Engineer: The target is the HTH-type transcriptional repressor NsrR from Maritalea, possibly just one domain of it: MHLTSQTDYSLRLLMLLGMVAPNKMTISQVANILKLKRNHLTKIVHHLAKHDILHTSRGKSGGISLSEVAPDKTITELIRISEPNFALVECLDRKKCACEFAGYCELTALFTSARTAFFDVLSDKTLGDIIRSKKQSSPLLNKRIVAESM

The starting design is this 63-residue minibinder: SKELAEKLIKELREIDPDAGDDVQANADDIEEEGGSDDDIAYFIEYAAYLIEKYRTNGNAAAA

Backbone model:
């Protein structure tokens, strides 16, 4: 089971922006820290901005920052924005299911429960919870990243 | 489409020089690495998005 690279780097970007707040970062600064191509990052930024998860701001003190609502979003909500289709197996994708046991399948029931448990864990944490935990566990890294955002 | 990208960079720089410089760095990467038509299309979409957003805020530099 793999999340897309877009989802992985979206979550890393959001955590980075939270660590450097209230400082803002340009796409070039973020690309250097995360070791991403600028064009891949613009796709992510554009998508998250359209969903009001981050803001772009103009001016010398401008750049990319978290929106006011972003810290309150659960990790599940952020994955839903970044992953348009999240089915563990073909049987959970109702348009593609070709199982001979149509109606009920013990494997389908098991994978449904597993997917529910996966999202239950991620729904207990917000982006803000993860940012706070990271700042507490890695204070020297946080200082270095803030310095790079200046 | 390269001509459109250059036009959008000029327009964005007139609205916000710092944003224009940032997207110019992306355009330079695409040119240097031989970017695909899709890479150019995404660049154009983002540049156009910033132009529309910053122009809609009504704070054009030509006041």
């Amino acid at each position: 089971m793999h999340l897309t690279s877009q989802t992985d780097y979206s979550l890393r970007l959001l955590m980075l922006l939270g660590m450097v707040a209230p400082n803002k970062m340009t796409i070039s600064q973020v690309a250097n820290i995360l070791k991403l191509k600028r064009n891949h990052l613009t796709k992510i930024v554009h998508h998250l901005a359209k969903h009001d998860i981050l803001h772009t701001s103009r001016g010398k003190s401008g750049g990319i920052s978290l929106s006011e609502v972003a810290p309150d979003k659960t990790i599940t909500e952020l994955i839903r924005i970044s992953e348009p289709n999240f089915a563990l197996v073909e049987c959970l994708d109702r348009k593609k299911c070709a199982c001979e046991f149509a109606g009920y399948c013990e494997l389908t029931a098991l994978f449904t429960s597993a997917r529910t448990a996966f999202f239950d864990v991620l729904s207990d944490k917000t982006l803000g919870d993860i940012i706070r935990s990271k700042k507490q566990s890695s204070p020297l890294l946080n200082k270095r990243i803030v310095a790079e955002s200046m | 489409s390269k001509e459109l990208a250059e036009k959008l960079i000029k327009e964005l720089r007139e609205i916000d020089p710092d944003a224009g410089d940032d997207v110019q760095a992306n355009a330079d990467d695409i040119e240097e690495e031989g970017g695909s038509d899709d890479d150019i299309a995404y660049f154009i979409e983002y540049a156009a998005y910033l132009i529309e957003k910053y122009r809609t805020n009504g704070n054009a530099a030509a006041a």

Where do they meet?

Analyst: The binder's second and third helices face the target's helical I27 and S28, the helix running through R38 to A49, a strand containing T56 and S57, and the loop from R58 to K60. Structures and outcomes here are all computed, so each verdict reflects a predicted interface score and no measured affinity. Every design is compared with the best so far, the reference.

Engineer: What comes of the binder replacements D22->E and Y42->H, in its second and third helices?

Analyst: This design is superior by the score and becomes the reference. E22 still touches target I27 and hydrogen-bonds to its backbone, but lacks aspartate's bonds to target S28. H42 rests against target K43, as tyrosine did. Binder N26 and D29 also give up some contacts, so the contacts don't explain the gain, and neither replacement can be credited alone.

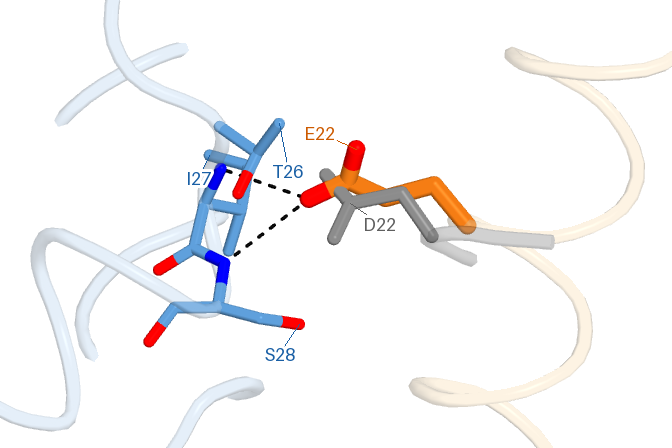
D22->E beside target T26, I27 and S28, with the old side chain gray, the new one orange and target residues blue. The close-ups each come from a single predicted structure, whose polar contacts are dashed; only those that persist from model to model count as bonds in the text.

Engineer: What about E45->D with Y54->H, both in the third helix?

Analyst: It is far inferior by the score, with no reliable binding arrangement predicted. Binder E45 only grazes target H46, whereas binder Y54 lies along target T56, S57 and R58, with hydrogen bonds to each. Histidine's shorter reach may break that network, though the pair leaves the cause open.

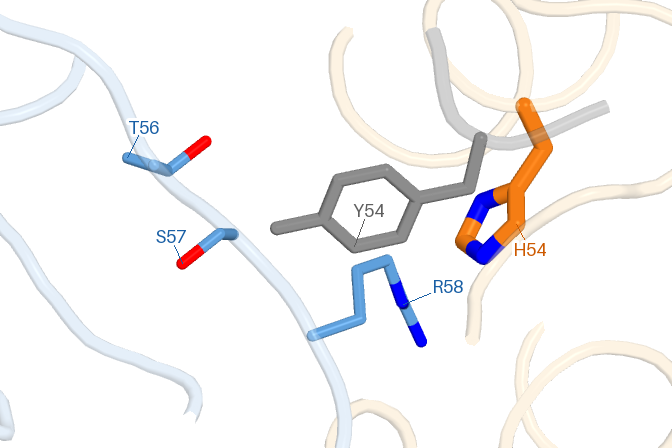
Y54->H beside target T56, S57 and R58.

Engineer: And returning E22->D while making Y49->V in the third helix?

Analyst: By the score that is far inferior, and its placement is uncertain. The reference's Y49 covers target H46 and A49, which a short, branched valine may not reach. Aspartate at 22 works within the starting complex, so I suspect valine, without being able to isolate it.

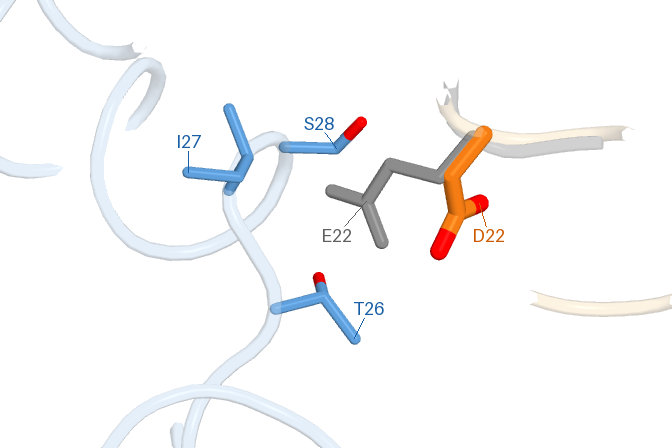
E22->D near target T26, I27 and S28, with the variant laid onto the reference pose.

Engineer: How does A25->E, in the second helix, fare with Y46->L in the third?

Analyst: The design is far inferior by the score and has no dependable pose. In the reference, binder A25 touches target R38, and binder Y46 sits against target T42 and H46. Glutamate could in principle pair with arginine, but it needs more room, while leucine lacks tyrosine's flat ring. Either could be responsible.

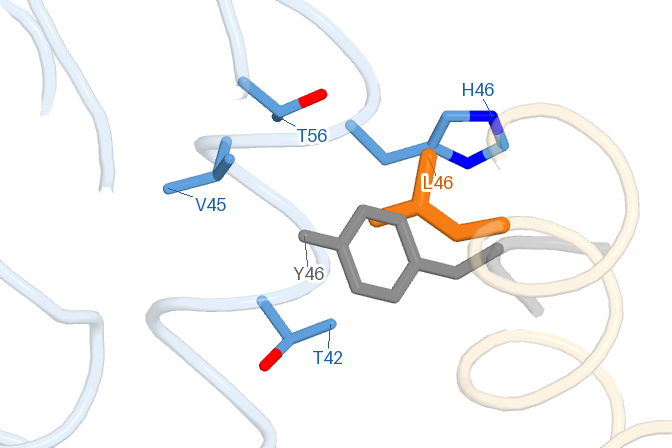
Y46->L near target T42, V45, H46 and T56, overlaid on the reference pose.

Engineer: Suppose D18->Y, in the second helix, accompanies Y49->L.

Analyst: That is inferior by the score. Y18 keeps aspartate's contact with target G59 and K60 but loses the hydrogen bond to the K60 backbone. L49 touches target H46 and no longer reaches A49. Elsewhere, binder E22 bonds to target S28 and binder Y46 gains target I27 and V45, evidently without compensating. Both replacements give something up, so this design cannot separate them.

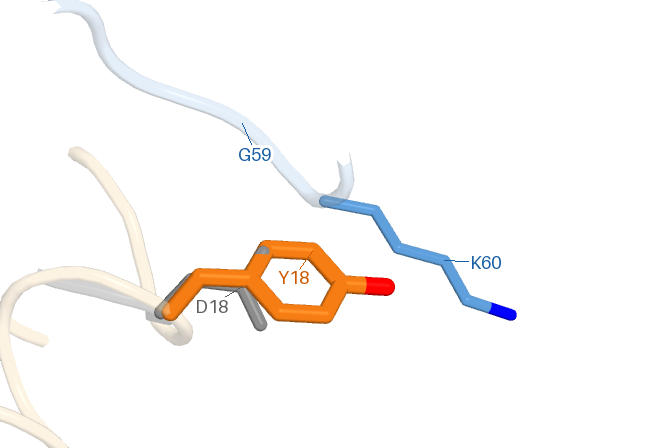
D18->Y beside target G59 and K60.

Engineer: What does Y46->M do on its own?

Analyst: It is far inferior by the score, and the binder is no longer placed with confidence. This time the replacement is isolated. Methionine is hydrophobic but flexible, so I infer that the surface at target T42 and H46 prefers a broad, rigid side chain such as tyrosine.

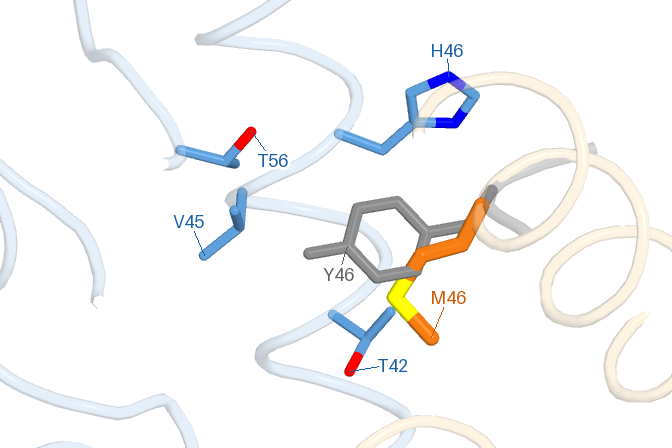
Y46->M near target T42, V45, H46 and T56, superimposed on the reference pose.

Engineer: How about A25->V with D39->N, in the binder's third helix?

Analyst: They leave the design about level by the score, and the reference stands. Valine touches target R38 just as alanine does. Binder D39 has a hydrogen bond to target N39 and a salt bridge with target K43; asparagine has just a hydrogen bond to K43. That charge pair appears dispensable, unless valine offsets its loss.

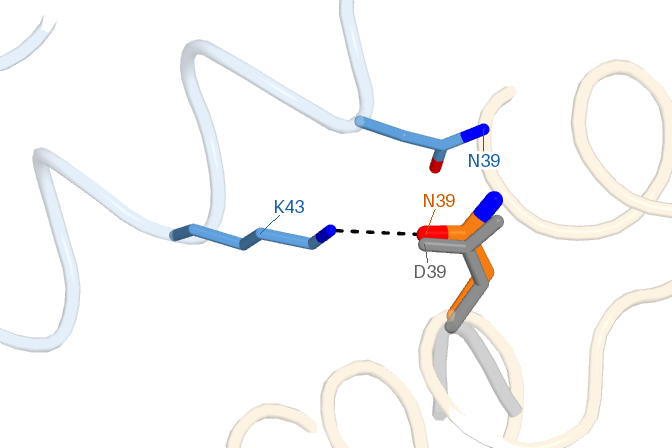
Binder D39->N beside target N39 and K43.

Engineer: What if D18->H is paired with Y49->L?

Analyst: The result is far inferior by the score, with no trustworthy complex. The reference's contacts at stake are D18 with target G59 and K60, and Y49 with target H46 and A49. The earlier L49 design holds its pose with tyrosine at 18, so histidine seems the poorer fit to that loop, at least alongside leucine.

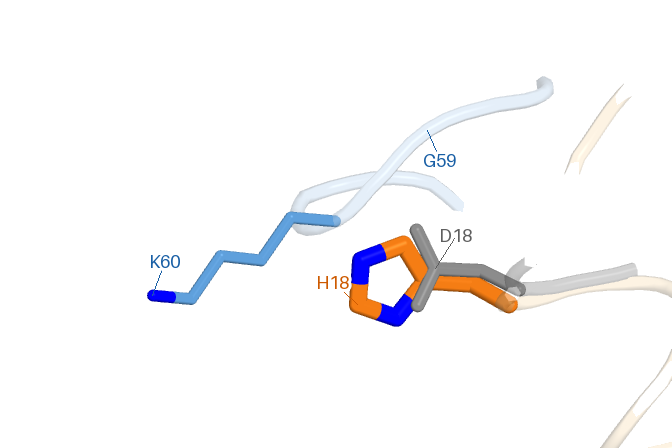
D18->H beside target G59 and K60.

Engineer: And D29->E, in the second helix, with Y46->T?

Analyst: By the score it is far inferior, and the prediction settles on no clear pose. Binder D29 forms a salt bridge with target R38, and glutamate retains the necessary charge. Threonine is much too small to cover target T42 and H46 as tyrosine does. Given the methionine result, position 46 is the likelier cause.

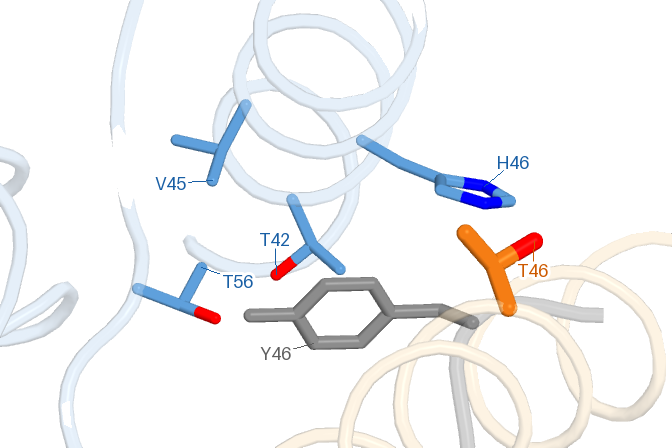
Y46->T near target T42, V45, H46 and T56, laid onto the reference pose.

Engineer: What happens with Y54->I alone?

Analyst: It is far inferior by the score, leaving the binder's position in doubt. Tyrosine offers target T56, S57 and R58 both a ring to lie against and a hydroxyl for hydrogen bonding. Isoleucine has neither. Taken with the histidine design, this suggests that the strand's edge needs tyrosine's length and polar tip together.

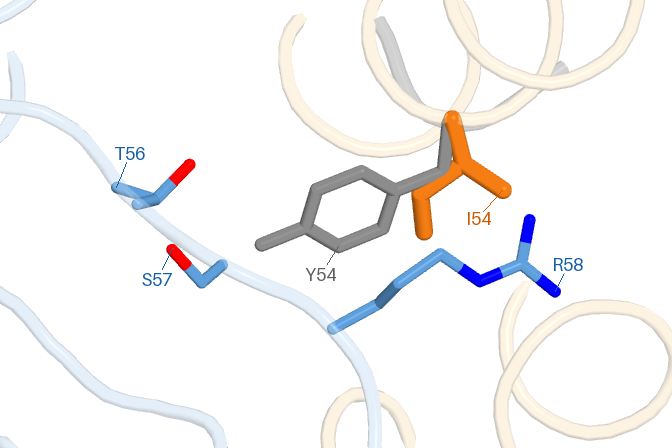
Y54->I near target T56, S57 and R58, overlaid on the reference pose.

Engineer: How does E22->D do alongside E45->I?

Analyst: That design is far inferior by the score and lacks a convincing pose. Shortening binder E22 could disturb its bond to the target I27 backbone, while isoleucine replaces a charged residue that hardly meets target H46. These modest contacts don't account for so large a drop.

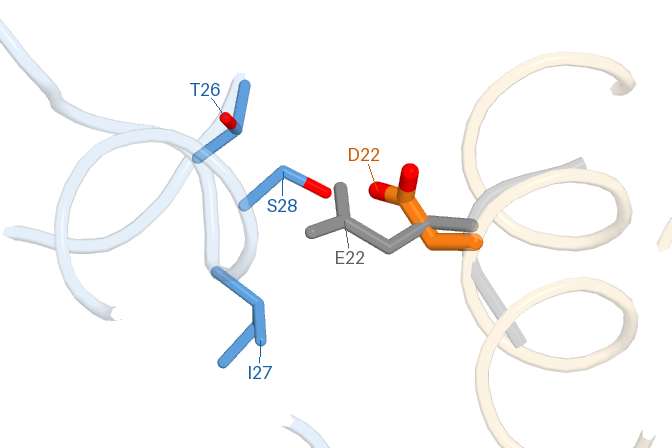
E22->D near target T26, I27 and S28, superimposed on the reference pose.

Engineer: What about D16->N, in the loop before the second helix, with Y54->I?

Analyst: The pair is far inferior by the score, again without a reliable placement. Binder D16 lies against target R58 and bonds to the G59 backbone, and asparagine removes its negative charge. Since I54 has a similar effect alone, all we learn is that N16 does not rescue it.

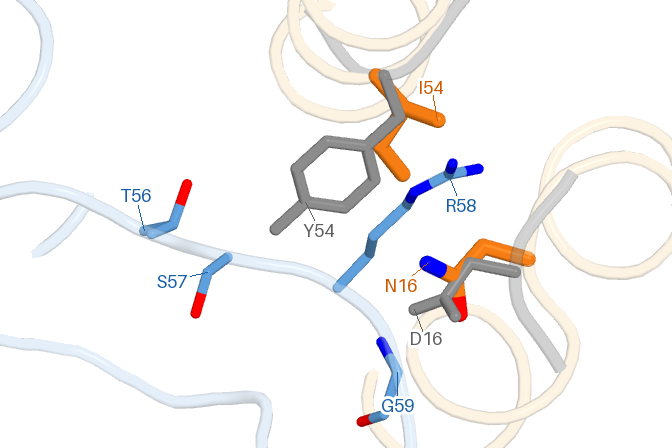
Y54->I and D16->N beside target T56, S57, R58 and G59.

Engineer: And D29->E with L50->K in the third helix?

Analyst: The score makes it far inferior, and no firm pose emerges. Binder L50 supplies a nonpolar contact with target T56, where lysine may partly bury a charge. However, the lengthened E29 could also upset the salt bridge to target R38, and it is never tested alone.

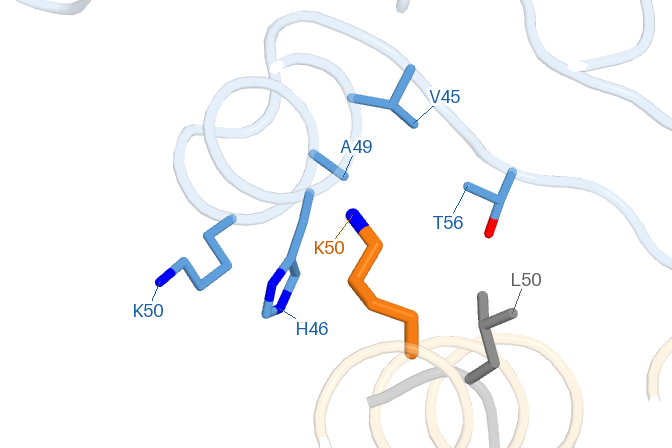
Binder L50->K near target V45, H46, A49, K50 and T56, laid onto the reference pose.

Engineer: What does D18->Y do by itself?

Analyst: It is superior by the score, and this design becomes the reference. Tyrosine gives up the bond to the target K60 backbone but stays against G59 and K60, while binder Y46 gains contact with target I27. Its large ring plausibly covers the glycine and lysine's aliphatic stem better than aspartate or histidine can. This also points to L49 as the liability in the earlier pairing with Y18.

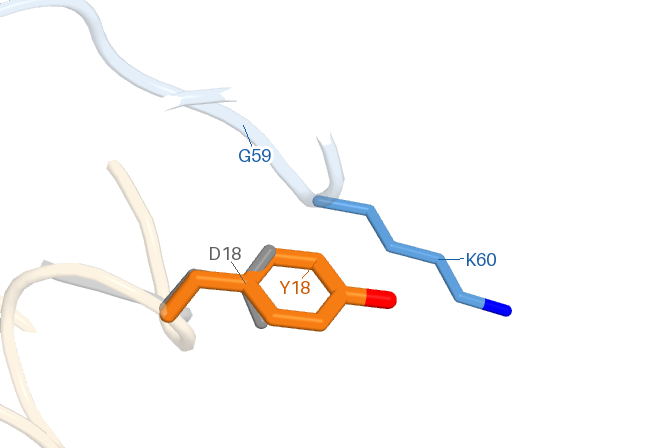
D18->Y beside target G59 and K60.

Engineer: How about G34->N, in the loop after the second helix?

Analyst: It is essentially tied by the score, so the reference keeps glycine. Neither residue makes a lasting contact with the target, which probably explains the indifference.

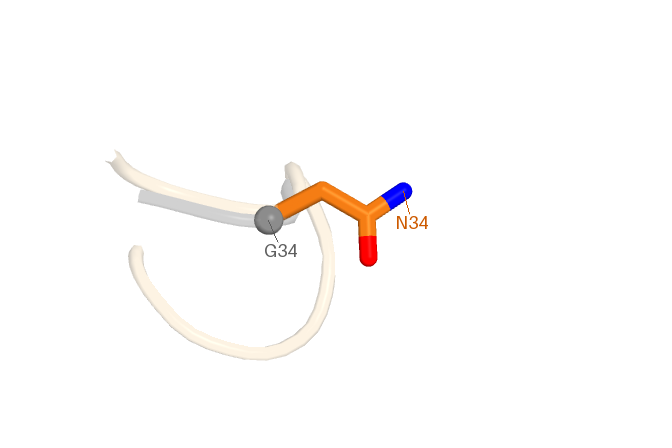
G34->N, with no target residue close enough to be drawn.

Engineer: And Y49->K alone?

Analyst: That replacement is far inferior by the score, with the binding arrangement unresolved. It exchanges the ring lying over target H46 and A49 for a flexible, charged chain. Valine and leucine also appear only in inferior designs, so this patch seems to favor a broad aromatic face.

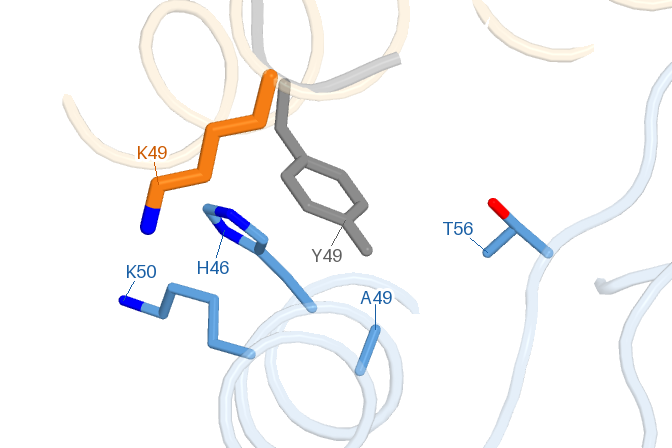
Y49->K near target H46, A49, K50 and T56, overlaid on the reference pose.

Engineer: What comes of N26->I, in the second helix, with Y46->F?

Analyst: The design is superior by the score and takes over as the reference. Binder N26 touches target N39 and bonds to its backbone; isoleucine instead nestles against target I27, R38 and T42. F46 retains target I27, T42 and H46 but loses V45, and binder A25 leaves target R38. The two new side chains may form a shared hydrophobic patch, though their contributions cannot be separated. Unlike leucine, methionine and threonine, phenylalanine preserves the ring at 46, and the hydroxyl appears unnecessary here.

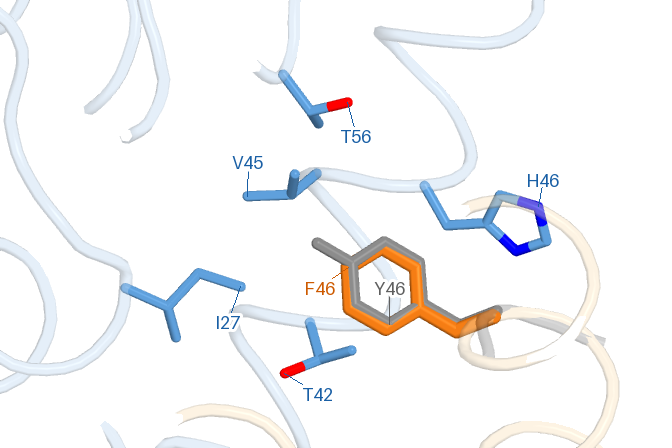
Y46->F beside target I27, T42, V45, H46 and T56.

Engineer: What about E22->D with K53->G in the third helix?

Analyst: It is far inferior by the score, and the binder adopts a different pose. The reference's E22 bonds to target I27 and S28, whereas D22 ends up against target N39. Binder K53 hydrogen-bonds to the side chain and backbone of target T56, while glycine makes no lasting contact and may weaken the helix. Either change could prompt the shift.

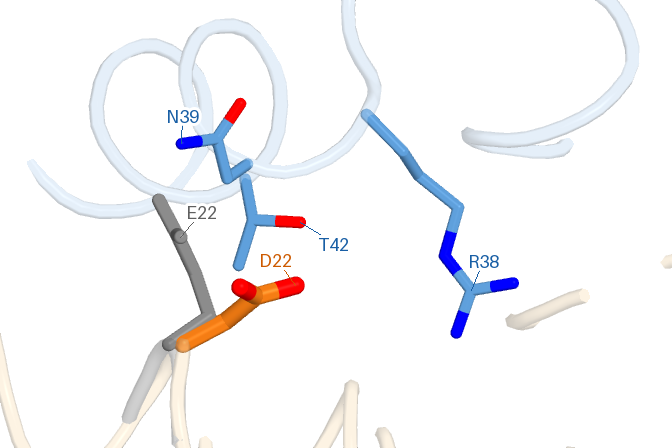
E22->D near target R38, N39 and T42, with the old binder laid onto the new pose.

Engineer: Which design is best overall?

Analyst: The one carrying D18->Y, D22->E, N26->I, Y42->H and Y46->F. It is far superior to the start by the score, with a confident predicted interface, although real binding remains unknown. Its sequence is: SKELAEKLIKELREIDPYAGDEVQAIADDIEEEGGSDDDIAHFIEFAAYLIEKYRTNGNAAAA

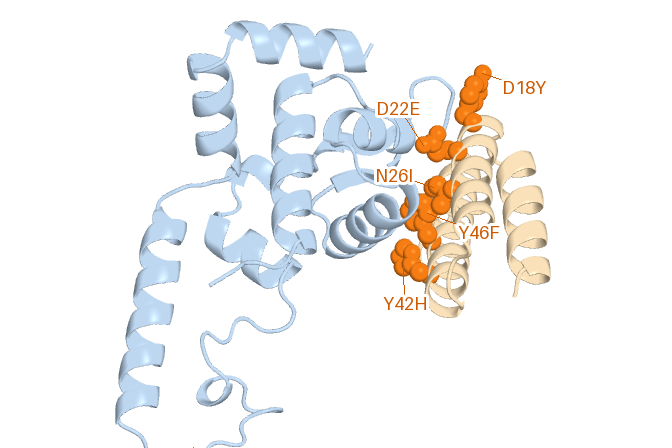
The whole final complex, with the target pale blue, the binder pale orange and side chains that differ from the start as orange spheres.

Engineer: So what does this target want from a binder?

Analyst: The predictions favor aromatic side chains along the third helix: phenylalanine or tyrosine at 46 against target I27, T42 and H46, tyrosine at 49 over target H46 and A49, and tyrosine at 54 along target T56 to R58. Another tyrosine at 18 suits target G59 and K60. Single replacements support each of those positions.

With less direct evidence, they favor hydrophobic I26 beside F46, E22 reaching target I27 and S28, H42 against target T42, K43 and H46, and L50 and K53 at target T56. The best design also keeps D29 paired with target R38. Binder positions 25, 34 and 39 tolerate some conservative or peripheral change. Above all, the predictions argue against exchanging the rings at 46, 49 and 54 for smaller, flexible or charged side chains, even when the substitute is hydrophobic.